Mutating a minibinder against a Dabb family protein

The target is a Dabb family protein from Candidatus Egerieicola.

Target sequence: MVQHFLLWRFTDEIRAGDTAPYLEQIADSVATLSQIPQVLSAGIRPLLPGGEWDFLFCVTVQDITQIPVYQNHPLHQAHQKRCQDWLVKRTAFDVQVLDNE

Starting binder: SSRRRVIRIIVREDDDDDPIVDFLRFVADQLQRLANQGGGPEDLEAFYNAIFDYLRQNAKKFSSPADVDTVLAIVQAIISAYFRANSSDEEESQ

Predicted complex (target, then binder):
Amino acid sequence: MVQHFLLWRFTDEIRAGDTAPYLEQIADSVATLSQIPQVLSAGIRPLLPGGEWDFLFCVTVQDITQIPVYQNHPLHQAHQKRCQDWLVKRTAFDVQVLDNE
Amino acid sequence: SSRRRVIRIIVREDDDDDPIVDFLRFVADQLQRLANQGGGPEDLEAFYNAIFDYLRQNAKKFSSPADVDTVLAIVQAIISAYFRANSSDEEESQ
């Protein structure tokens, strides 16, 4: 199982105002990613104001090789287009749980 | 021979001197210890104590208190998924 995490930051204009409507629209858009066959789960978590990042995104897939497949899916591309103008930077990391020593 | 889980965190951005990356590496080490110890309540308590001790000792490396809370949110998300992956019985059906 692999968790693919992203931290996201809104534009300064959005950060200066009420972010709740954008978070709601992003959460709705992220929910559409569950229709992608490789996606086991997807969600966001809002973060405290005043830091570098505004929300945490997580998508779960079965293994690391499925991340490029998920990212190239038309539903992912549609999600990305819906949200990209609201966002200015990201950082990404993966967490793997492997059964072996 | 018991199976042990290997937990790996892969950072896809620059991992030099980034306090989030340093913290995630520490978390990965602590998760491996938790997995090796069997993951009981006392082991989980020791895990969280180590995380909080690390953050107390390293809080000044983060730009703000909100960024410390951000890394705690990441730990919570990892732990929730870790226990979900280790359990085949999903009792919550609501």

All structures and binding changes here are computed predictions, not laboratory measurements.

Q: Binder A66, in helix 3, rests against target L48 and G50. Is A to P at position 66 likely to make the binder stickier?

A: No, it is predicted to be less sticky, so the starting binder remains the current lead. Proline meets target P49, G50 and G51, and binder S64 loses its hydrogen bond to the G50 backbone. The rigid ring may disturb this close fit.

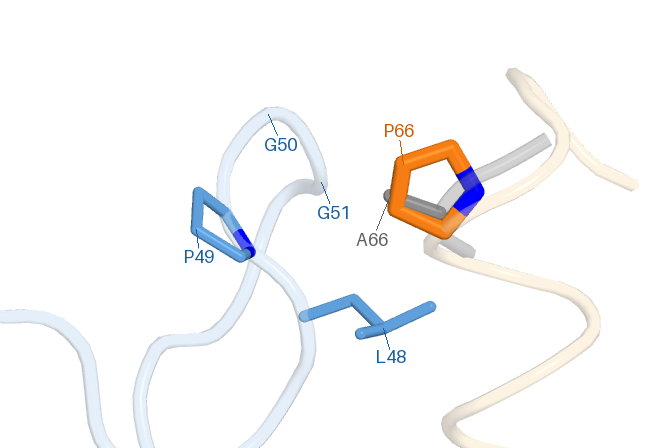
A to P at position 66, old side chain gray and new orange, with target L48, P49, G50 and G51 in blue. In every panel, a dashed line is a polar contact in that particular model; a bond that most other predictions lack is treated as absent in the text.

Q: Binder V6, in the strand, pairs backbones with target L98 and touches N100. Would V to K at position 6 be worth keeping?

A: Not especially; predicted binding barely changes, and valine stays. Lysine loses the N100 contact but preserves the backbone bond, which may matter more.

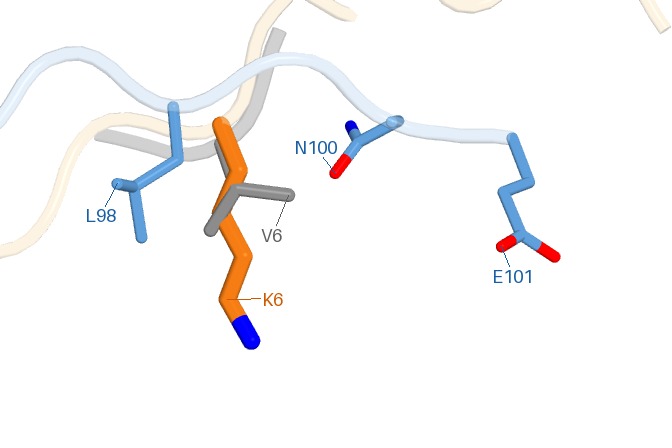
V to K at position 6, with target L98, N100 and E101.

Q: Binder A81, in helix 3, touches target Q3. How does A to L at position 81 compare with the current lead?

A: It is predicted to outperform the lead and replaces it. Leucine reaches target M1 and V97 as well as Q3. The larger hydrophobic side chain probably fills spare room, outweighing contacts lost elsewhere.

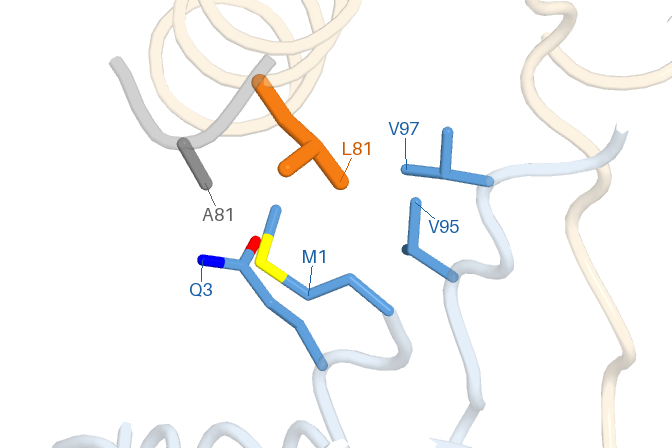
A to L at position 81, with target M1, Q3, V95 and V97.

Q: Binder A66 lies against target L48 and G50. Up, down or flat: binding after A to V at position 66?

A: Sharply down in the prediction, so alanine stays. Valine adds contact with target G51, but the bond from binder S64 to target G50 disappears, as with proline. This target loop seems to leave little room beyond a methyl group.

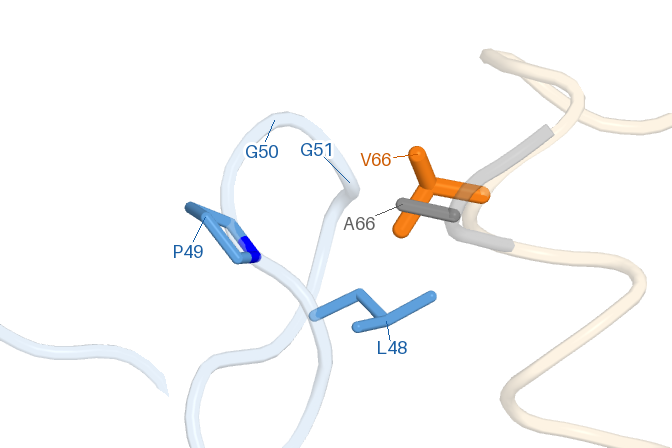
A to V at position 66, with target L48, P49, G50 and G51.

Q: Binder R8, in the strand, pairs backbones with target Q96 and leans on L98. True or false: R to L at position 8 weakens binding.

A: True, predicted binding falls, and arginine stays. Leucine keeps both contacts, although binder I7 loses touch with target V97. That loss may contribute.

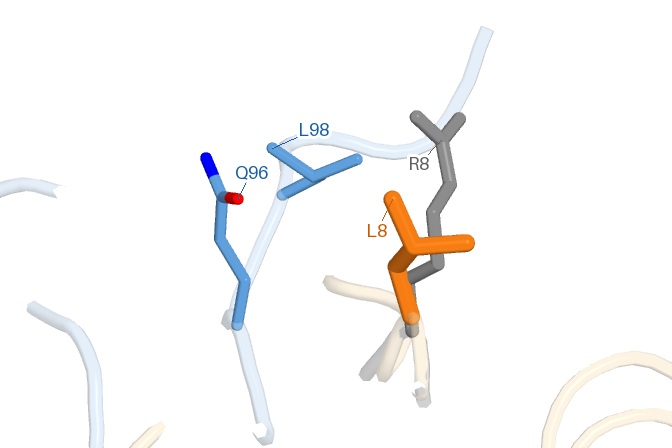
R to L at position 8, with target Q96 and L98.

Q: Binder S87, in a loop, has no lasting contact with the target. What is S to A at position 87 likely to do to binding?

A: Nothing much is predicted, and the variant is set aside. Alanine also stays clear of the target, and a new hydrogen bond between binder A35 and target N100 brings no evident benefit.

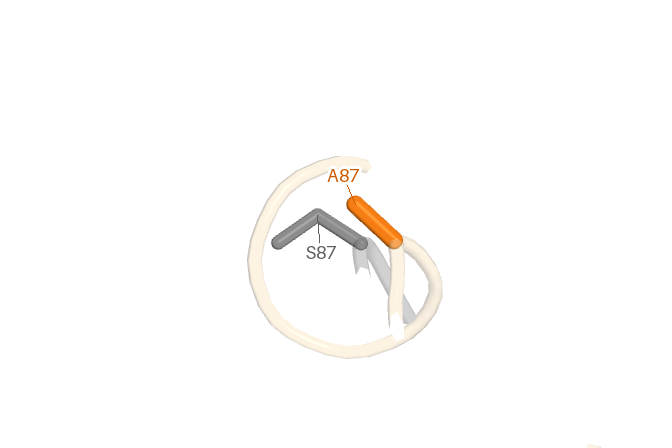
S to A at position 87, with no target residue close enough to show.

Q: Binder S2, in the opening loop, only grazes target E101. Is S to G at position 2 likely to make the binder stickier?

A: No, predicted binding is about the same, and serine stays. Glycine makes no stable contact, suggesting this tip contributes little. Some helix 3 contacts with target R45 and L56 vanish without apparent cost.

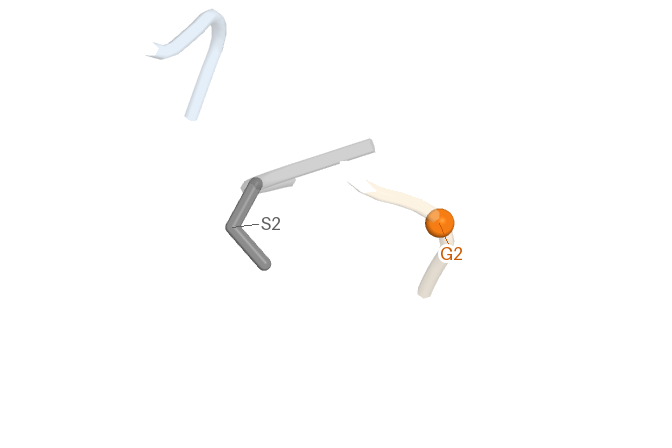
S to G at position 2, with the old binder overlaid on the new pose and no target residue nearby.

Q: Binder I74, in helix 3, nestles among target L7, L56 and F93. Would I to M at position 74 be worth keeping?

A: No, predicted binding declines steeply. Methionine touches the same residues, so the contacts alone do not explain the drop. Branched isoleucine may fit this hydrophobic patch more snugly than a flexible chain.

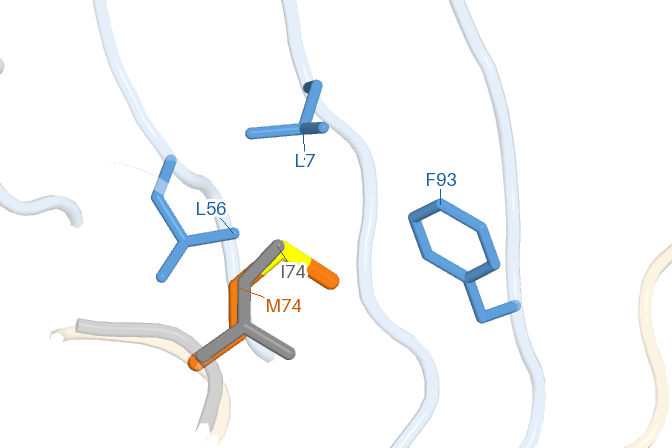
I to M at position 74, with target L7, L56 and F93.

Q: Binder R4, just before the strand, pairs backbones with target N100. How does R to Q at position 4 measure up to the current lead?

A: It is predicted to underperform and is dropped. The backbone bond survives, leaving no visible cause. Losing positive charge near the target's acidic tail is one possibility.

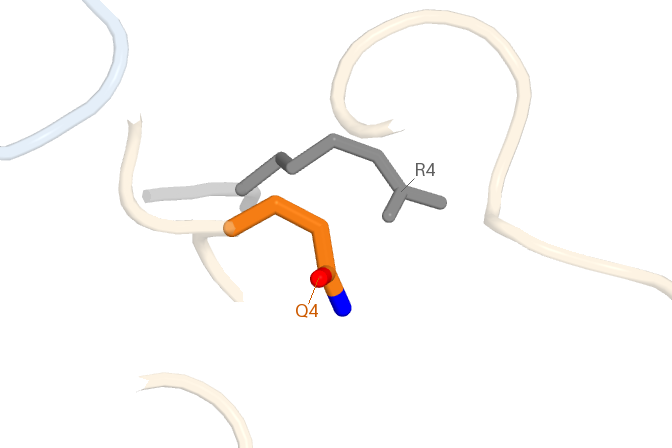
R to Q at position 4, with no target residue close enough to show.

Q: Binder R3, in the opening loop, brushes target E101. Up, down or flat: binding after R to W at position 3?

A: Down, by prediction, so arginine stays. The new residue makes a backbone hydrogen bond with target N100, while binder Q76 loses its bond to target R45. Again, positive charge may suit the acidic tail better.

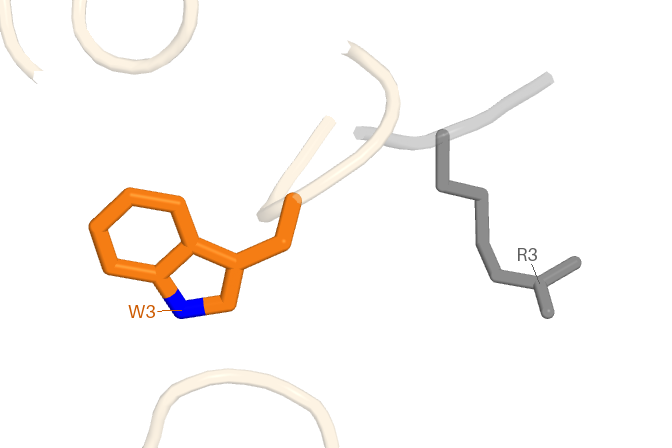
R to W at position 3, with the old binder overlaid on the new pose and no target residue drawn.

Q: Binder A73, in helix 3, touches target R45. True or false: with A to V at position 73, the binder no longer binds as well as the current lead.

A: False; it is predicted to bind better and becomes the current lead. Valine touches target L47 as well as R45. This added nonpolar contact probably outweighs losing the packing of binder I74 on target L56 and the bond from binder Q76 to target R45.

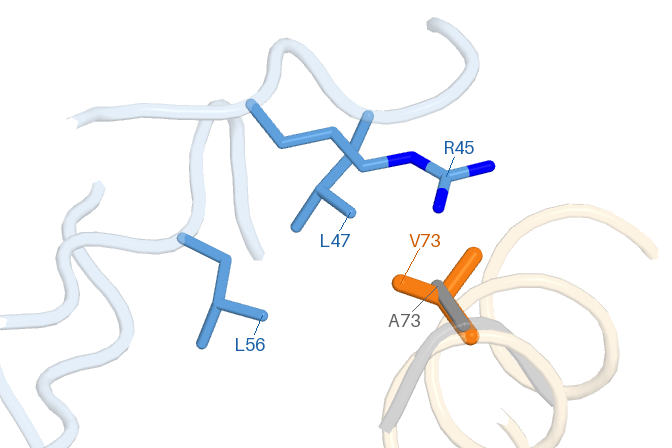
A to V at position 73, with target R45, L47 and L56.

Q: Binder D69, in helix 3, sits against target L48. What is D to N at position 69 likely to do to binding?

A: It is expected to diminish it, so aspartate stays. Asparagine still touches L48, and binder E13 even gains a salt bridge to target R90. The contacts do not explain the decline, though the lost negative charge may matter.

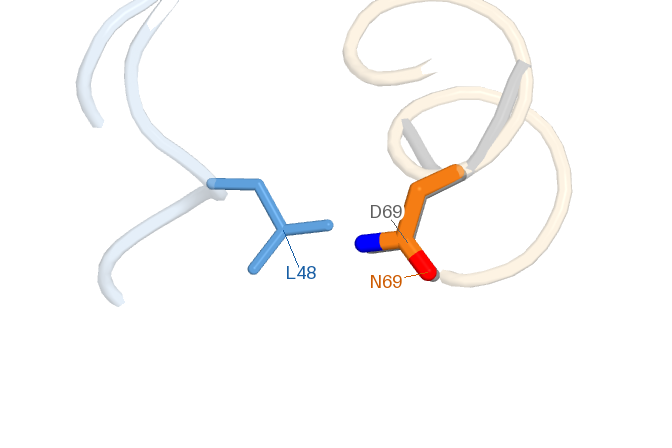
D to N at position 69, with target L48.

Q: Binder I10, in the strand, pairs backbones with target D94 and rests on Q96. Is I to T at position 10 likely to make the binder stickier?

A: No, predicted binding is essentially unchanged, and isoleucine stays. Threonine gives up the Q96 packing but retains the backbone bond, apparently the more important interaction.

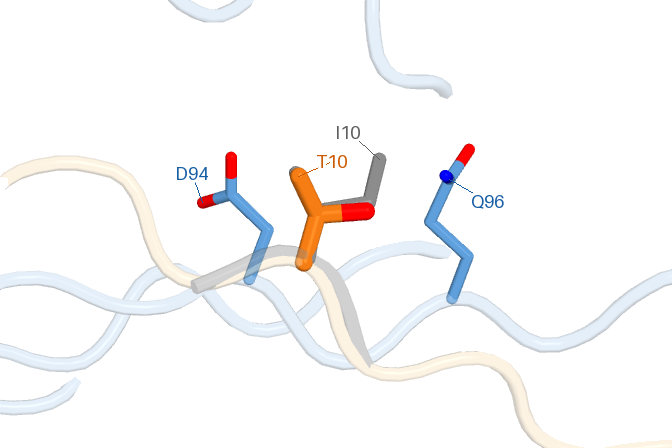
I to T at position 10, with target D94 and Q96.

Q: Binder E13, in the loop after the strand, lies against target T91. Would E to M at position 13 be worth adopting?

A: No, predicted binding declines. Methionine only skims T91, and an uncharged side chain may be less suited than glutamate to the neighborhood of target R90.

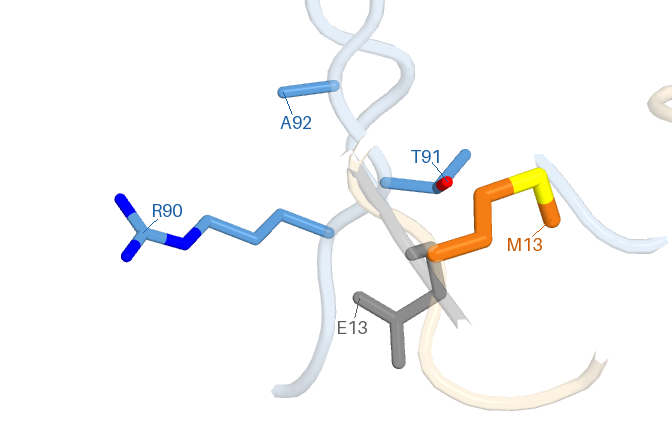
E to M at position 13, with target R90, T91 and A92.

Q: Binder D69 contacts target L48. How does D to E at position 69 compare with the current lead?

A: It is predicted to match the lead, which stays unchanged. Glutamate keeps both the L48 contact and the negative charge. Set beside asparagine, this suggests that charge matters more than length here.

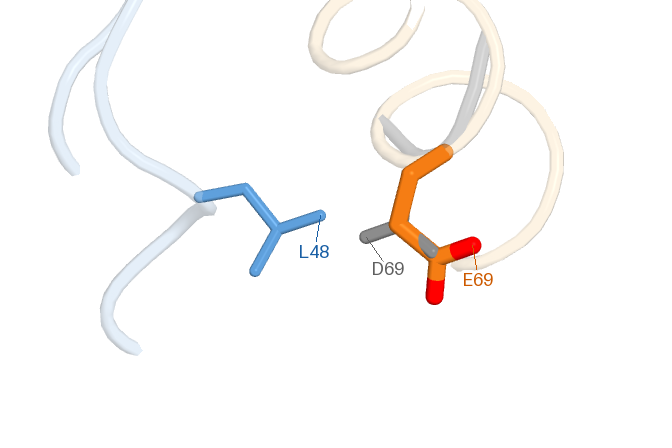
D to E at position 69, with target L48.

Q: Binder I9, in the strand, makes only glancing contact with target F93, D94 and V95. Up, down or flat: binding after I to L at position 9?

A: Up in the prediction, making this variant the current lead. Leucine settles against F93. Moving the branch farther from the backbone probably helps it reach the aromatic ring.

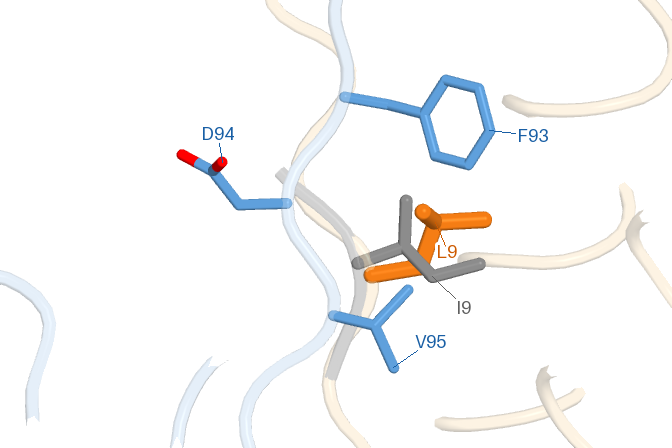
I to L at position 9, with target F93, D94 and V95.

Q: Binder D15, in a loop, has no persistent target contact. True or false: D to S at position 15 weakens binding.

A: False; it is predicted to bind about as well, and aspartate stays. Serine does not engage the target either, which probably explains the tolerance.

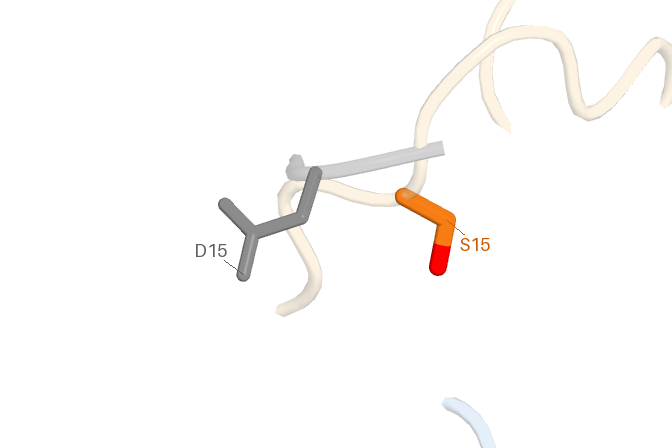
D to S at position 15, with no target residue close enough to show.

The best design carries A to L at position 81, A to V at position 73 and I to L at position 9. It is predicted to bind far better than the starting binder, with a confidently modelled interface.

Final binder: SSRRRVIRLIVREDDDDDPIVDFLRFVADQLQRLANQGGGPEDLEAFYNAIFDYLRQNAKKFSSPADVDTVLVIVQAIISLYFRANSSDEEESQ

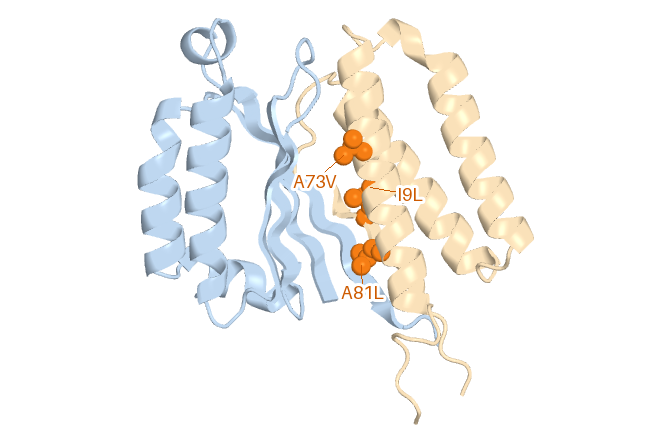
The final complex, with the target pale blue, the binder pale orange and the mutated side chains as orange spheres.

The predictions favor a binder that pairs its backbone with the target's strand and tail, through binder positions 4, 6, 8, 10 and 12 against target N100, L98, Q96, D94 and A92. Alongside that pairing, they favor well-fitted hydrophobic side chains on the binder: leucine at 9 against target F93, valine at 73 beside target R45, isoleucine at 74 against target L7 and F93, and leucine at 81 among target M1, Q3, V95 and V97.

They also favor keeping the binder's small alanine at 66, arginines at 3, 4 and 8, glutamate at 13 and an acidic residue at 69. The changes to avoid are proline or valine at 66, methionine at 74 and the uncharged replacements tried at those charged positions. The mutations tried at binder positions 2, 6, 10, 15 and 87 make little predicted difference.